# Fitting a minibinder to a Leisingera nucleotidyltransferase domain protein

A glutamate sits on a strand of the target, a nucleotidyltransferase domain-containing protein from Leisingera, placing a negative charge beside a nonpolar patch. Here we compare variants of a 63-residue, three-helix minibinder that covers this site. All structures and binding effects described are predicted, not measured.

Target sequence: MQLPQINLSHDSYRSSLYFGGRETRMTRFEVLQEQRRQLHLKAAKAAWQTIHSELARKGIAHELFGSLAKGDFREHSDIDLMILGKLSCGERAMVRRFAEDTASNAQVKLDLHFAEDLTERTLSALLEH

Starting binder: MSAYMEQLEELYRKLEEQVRRTGSPHPRDILDRFRRELEEARRTGGAREALRRAFRIIMEAAQ

Co-folded model of the target and the binder:
């Protein structure tokens, strides 16, 4: 037998449950958690698009990876970005500053990598996810 | 310039070494696909796009 769940908000978990016991429906807490995840996802996508557009405009090759690229982005997920090619010290600093400022303004963490820094160990760790 | 081609070749050598060191068959499939991109880039140019596709191969395999 499943106990009914009591819902407090019509727009966050509007249907009431009366079937007793353990219940598989989302609680109000879970609905609010999903809303925060979606807001975080939206912010991350916007930040990524801003970063992508500027890097593309400058002709800097890059690839998005990790959860944002795979579509399983969570509330605390980072934007994972790989910068490709060989860059001067000034170029690296400029790319890092712009990308990190963009992510910071969106309140999203950025995990920024430069492919020219990859070692065999780093590559192995990347492939073992 | 050829910076992308140089980097593509560097990444291939590193991936090849990682596969040799681990002996795992999964990275060998990645290495074969990467080699195909490298060989195509050598023949036709287009190293920038080949490097992007090669890196995507690595990342898709890491899922």
């Amino acid at each position: 037998m499943q106990l009914p769940q009591i819902n407090l908000s019509h727009d966050s978990y509007r249907s009431s449950l009366y079937f007793g016991g353990r219940e598989t429906r989302m609680t109000r807490f879970e609905v609010l958690q999903e809303q925060r995840r979606q807001l975080h996802l939206k912010a991350a996508k916007a930040a990524w698009q801003t970063i992508h557009s500027e890097l593309a405009r400058k002709g800097i090759a890059h690839e998005l990876f990790g959860s944002l690229a795979k579509g399983d982005f969570r509330e605390h997920s980072d934007i994972d970005l790989m910068i490709l090619g060989k860059l001067s010290c000034g170029e690296r600093a400029m790319v890092r500053r712009f990308a990190e400022d963009t992510a910071s303004n969106a309140q999203v963490k950025l995990d920024l990598h430069f492919a020219e820094d990859l070692t065999e160990r780093t590559l192995s760790a990347l492939l073992e996810h | 310039m050829s910076a992308y081609m140089e980097q593509l070749e560097e990444l291939y050598r590193k991936l090849e070494e990682q596969v040799r060191r681990t002996g795992s068959p999964h990275p060998r499939d990645i290495l074969d696909r990467f080699r195909r991109e490298l060989e195509e880039a050598r023949r036709t140019g287009g190293a920038r796009e080949a490097l992007r596709r090669a890196f995507r191969i690595i990342m898709e395999a890491a899922q």

The glutamate is E63, and the target's patch includes F65, M82 and L84. The binder's third helix lies across both, while its first two helices reach a target helix carrying E120, L123 and L127.

## 1. What does Q18V do in the first helix?

Q18V makes predicted binding far stronger. Glutamine hydrogen-bonds to target S124, whereas valine gives up that bond and nestles against E120, L123 and S124. Binder K14 also gains contact with target T119. Compact nonpolar packing seems to suit this spot, and V18 is carried forward.

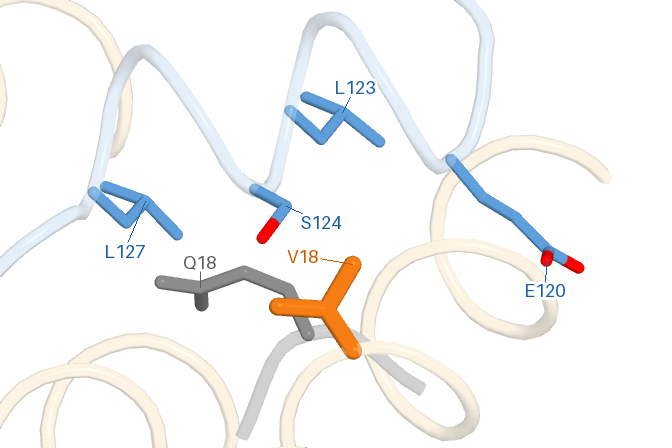
Q18V, with the old side chain gray, the new one orange, and target E120, L123, S124 and L127 blue. In every panel, a dashed line is a polar contact in that particular model; only those that persist from model to model count as bonds in the text.

## 2. How does P27K fare in the second helix?

Computed binding goes up with P27K. Proline only grazes target L127, but lysine lies against it and forms a salt bridge with E128. These gains apparently outweigh a lost contact between binder I58 and target L123. This mutant becomes the best design so far.

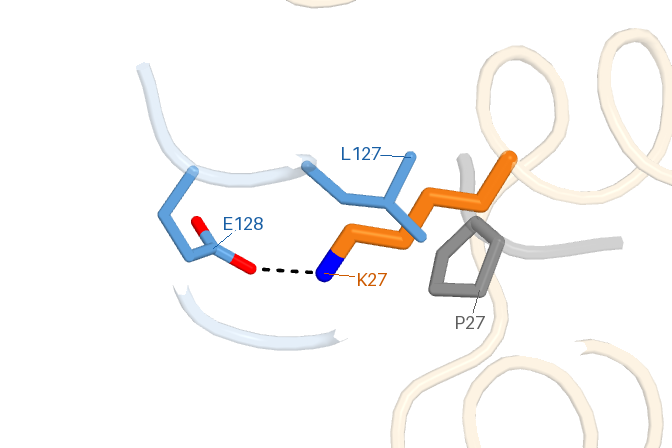
P27K beside target L127 and E128.

## 3. What follows from R56F in the third helix?

The modelled interface deteriorates sharply with R56F. Phenylalanine touches target K70 but gives up arginine's salt bridge to E63, and among other shifts, binder Y4 loses its hydrogen bond to the target's A61 backbone. The missing charge pair is a likely cause, and R56 stays.

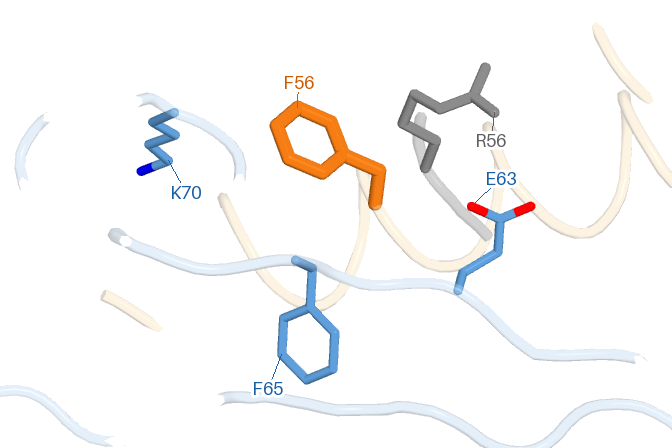
R56F with target E63, F65 and K70.

## 4. What happens when R52A shortens a nearby arginine?

Predicted binding is weaker with R52A. Arginine pairs with target E63, hydrogen-bonds to the H62 backbone and rests on L84. Alanine is probably too short to replace any of this, only brushing E63 and L84, so the substitution is dropped.

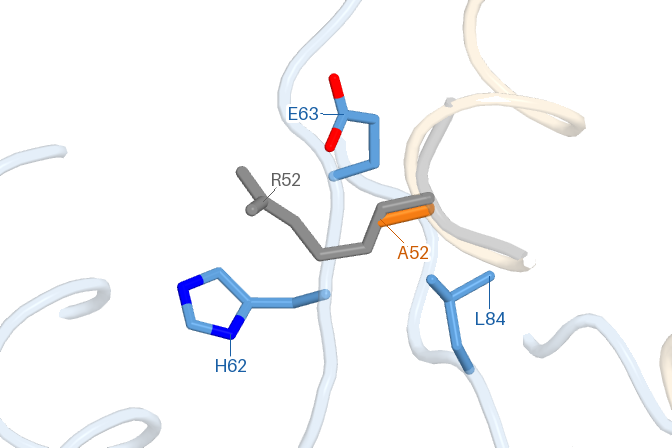
R52A near target H62, E63 and L84.

## 5. Does removing a charge with E17Y matter?

E17Y leaves computed binding about the same. This first-helix glutamate sits close to the like-charged target E120, and tyrosine keeps the contact without the charge. Any repulsion seems to cost little, and E17 remains.

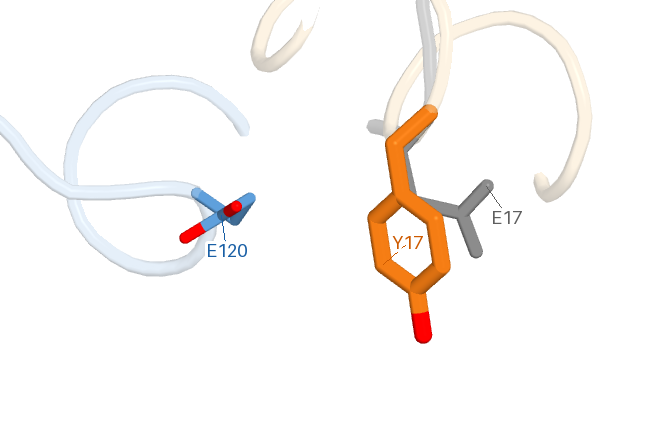
E17Y next to target E120.

## 6. How does R52Q compare?

R52Q is about level by the score and is not adopted. Glutamine loses the salt bridge but keeps the hydrogen bond to target H62 and touches E63 and L84. Set beside the alanine mutant, this suggests that reach and hydrogen bonding matter more here than charge.

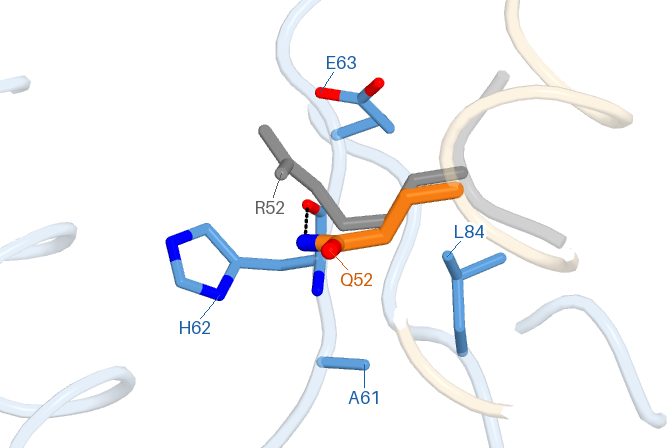
R52Q with target A61, H62, E63 and L84.

## 7. What does A62L do at the end of the third helix?

Computed binding goes down with A62L. Alanine lightly touches target L126 and H129, while the larger leucine settles against H129. The contacts do not explain the decline, and alanine stays.

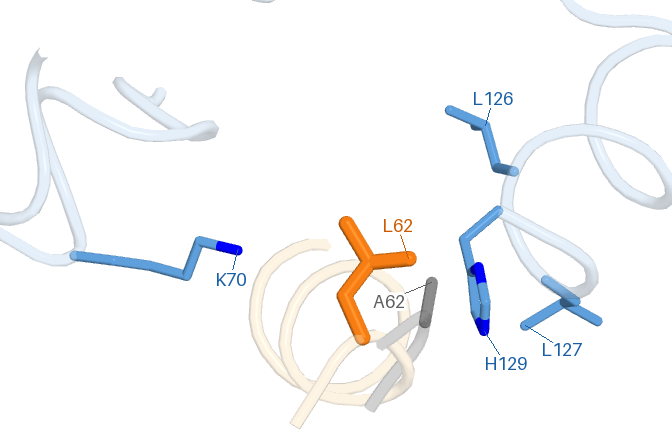
A62L among target K70, L126, L127 and H129.

## 8. What comes of a ring in the second helix, I30Y?

Predicted binding holds steady with I30Y. Isoleucine only skims target L127, and tyrosine finds no lasting partner. Nearby, binder K27 loses its salt bridge to target E128, though packing gained elsewhere may compensate. I30 is retained.

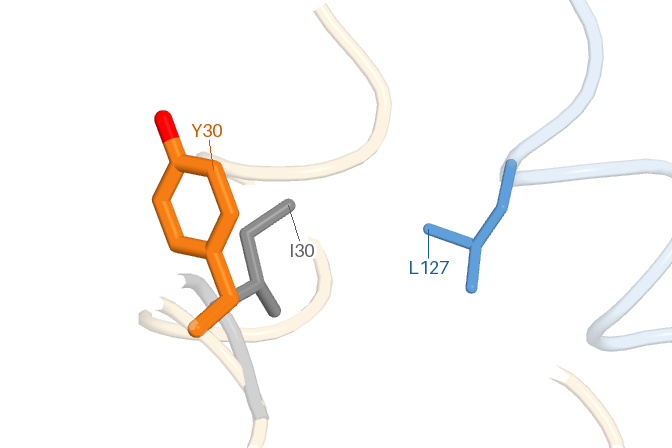
I30Y beside target L127.

## 9. How does the first helix respond to K14F?

K14F makes no clear difference by the score. Phenylalanine loses lysine's hydrogen bond to the target's L118 backbone but still lies against T119, E120 and L123. That shared packing may be what counts, and the design keeps K14.

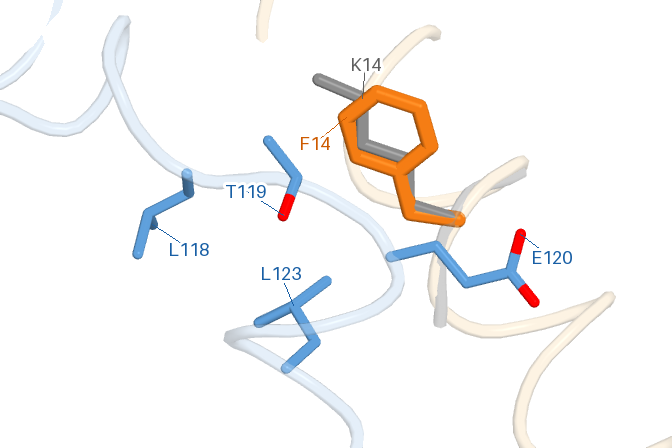
K14F with target L118, T119, E120 and L123.

## 10. What does a charge do in the third helix, as in L51K?

The L51K mutant is far inferior by the score and is discarded. Leucine rests against target L84, a natural nonpolar pairing. The mutant cannot be placed reliably on the target, so its contacts are unknown, but burying a charge there would plausibly be costly.

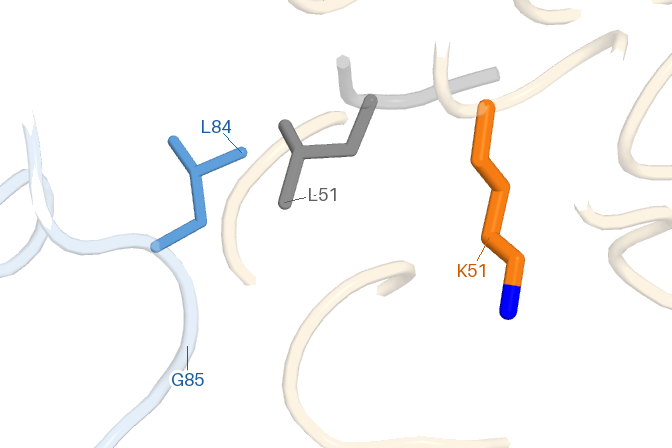
L51K laid onto the earlier design's pose, near target L84 and G85.

## 11. What changes when F55I replaces a ring with a branch?

The modelled interface improves with F55I. Phenylalanine touches target E63, F65 and M82, while isoleucine sits on M82 and L84. Binder R52 and R56 now press against target E63, and binder M59 reaches target M82, so the smaller side chain may let its neighbours settle closer. I55 joins V18 and K27 in the best design so far.

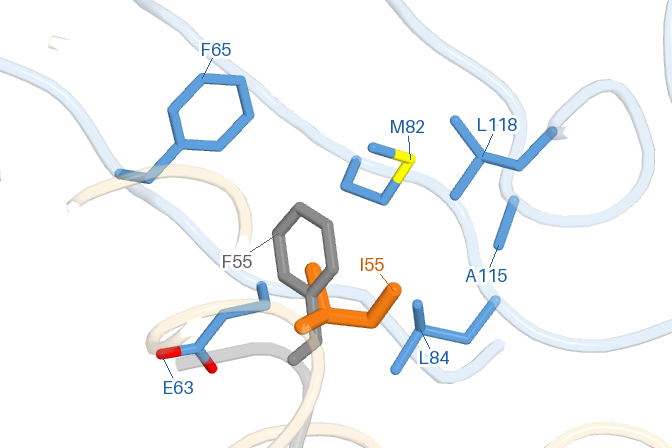
F55I among target E63, F65, M82 and L84.

## 12. Does one carbon matter in I58V?

Computed binding is essentially unchanged by I58V. This third-helix isoleucine leans on target L123, which valine scarcely reaches. That contact appears to contribute little, and I58 stays.

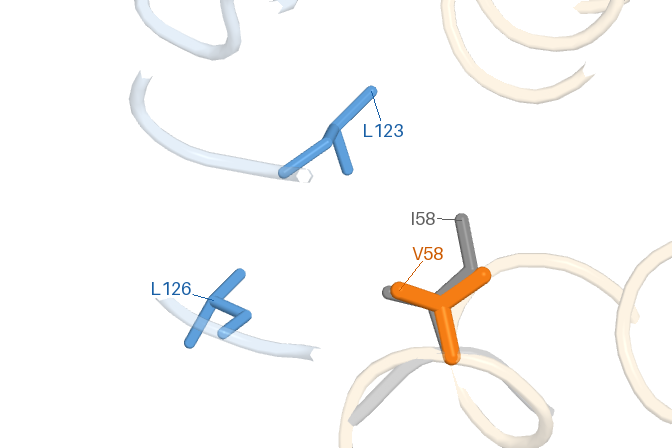
I58V near target L123 and L126.

## 13. What does swapping positive residues with K27R do?

K27R gives much the same predicted binding. Arginine still lies along target L127 but exchanges the E128 salt bridge for hydrogen bonds to the S124 and L127 backbone. The two arrangements seem comparable, and lysine is kept.

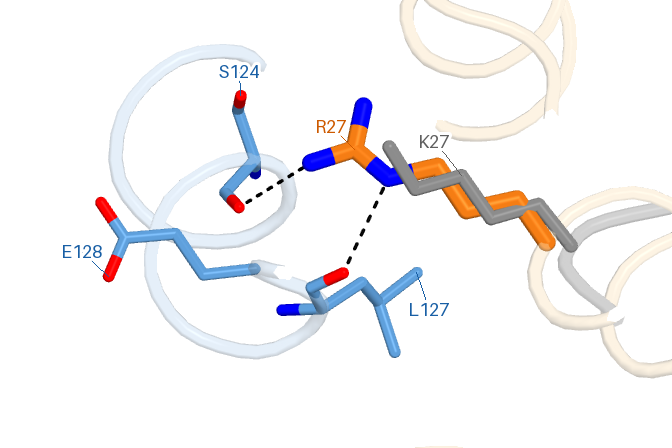
K27R with target S124, L127 and E128.

## 14. How does M59Y fare on the nonpolar patch?

M59Y is inferior by the score and is set aside. Both side chains reach from the third helix to target F65, M82 and L126, so the contacts alone give no reason. Flexible methionine may fit this surface better than a rigid ring with a polar tip.

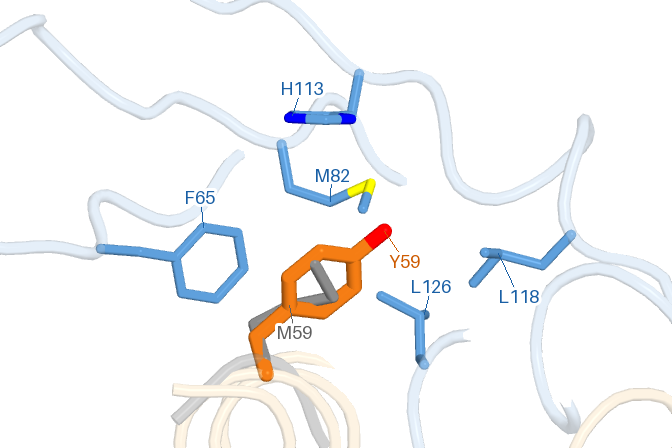
M59Y among target F65, M82 and L126.

## 15. What does arginine do in L51R?

Predicted binding is far weaker with L51R. Arginine keeps contact with target L84 and even forms a salt bridge to E63, but binder Y4 and Q7 lose contacts with target G85, as does binder R48 with target A61. As with lysine, a long charged side chain seems to disturb this region, so L51 stays.

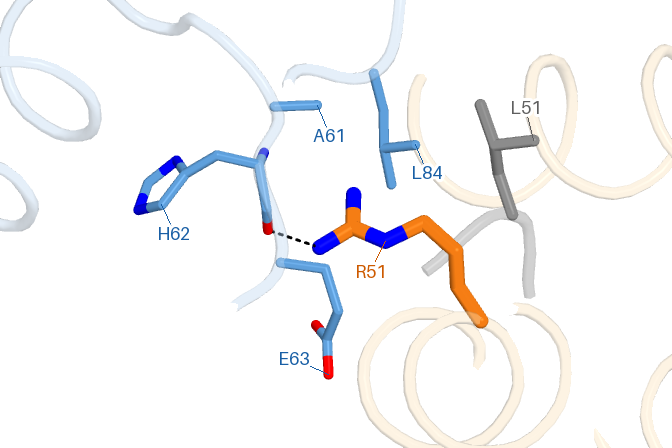
L51R beside target A61, H62, E63 and L84.

## 16. How does R52Q behave with I55 in place?

R52Q again leaves computed binding about level. Glutamine preserves the hydrogen bond to target H62 and the packing against E63 and L84, so this salt bridge still looks dispensable. The design retains R52.

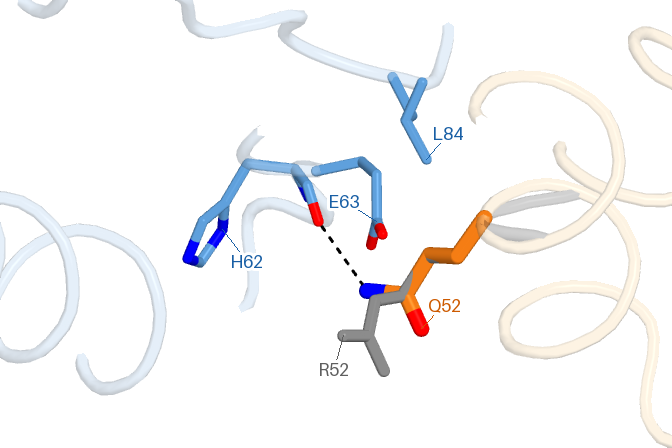
R52Q near target H62, E63 and L84.

## 17. What is the effect of E10L in the first helix?

E10L roughly ties with the best design so far by the score. Glutamate forms a salt bridge with target K86, while leucine makes no consistent contact. The pair may add little because water competes for both charges, and E10 stays.

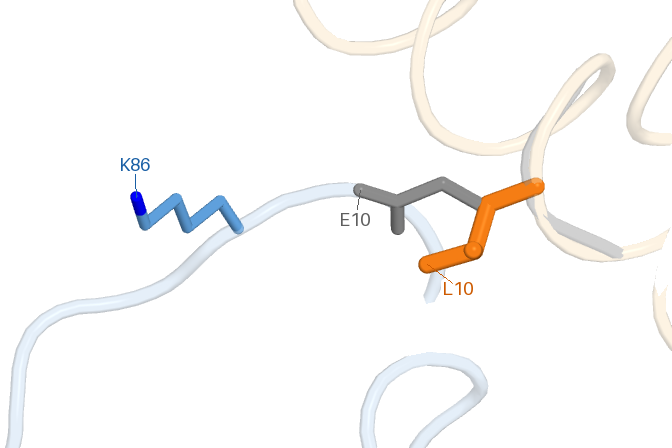
E10L next to target K86.

## What does this target want from a binder?

The best design overall carries Q18V, P27K and F55I, and its predicted binding is far stronger than that of the start.

Final binder: MSAYMEQLEELYRKLEEVVRRTGSPHKRDILDRFRRELEEARRTGGAREALRRAIRIIMEAAQ

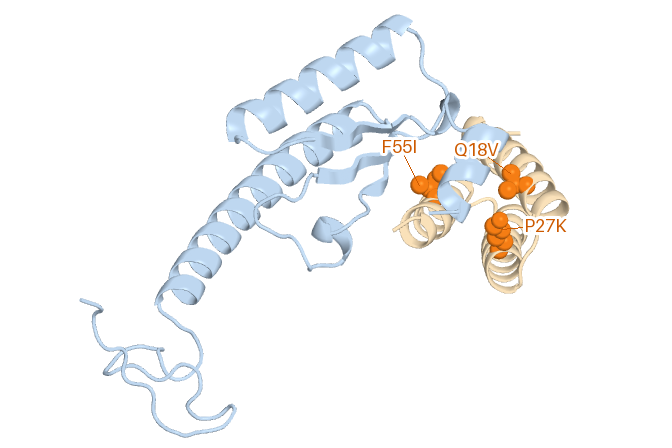
The final complex, with the target pale blue, the binder pale orange and the substituted side chains as orange spheres.

The predictions favor a nonpolar face on the binder's third helix, with L51, I55 and M59 covering target F65, M82 and L84. Beside it, binder R56 supplies a positive partner for target E63, and position 52 calls for arginine or glutamine, both of which reach the target's H62 backbone. Against the target helix, they favor a compact valine at binder position 18 and a long positive side chain at 27. The substitutions tried at binder positions 10, 14, 17, 30 and 58 make little computed difference.

The main things to avoid in the binder, by these predictions, are a positive charge at 51 and phenylalanine in place of R56. Alanine at 52, tyrosine at 59 and leucine at 62 carry smaller but clear costs.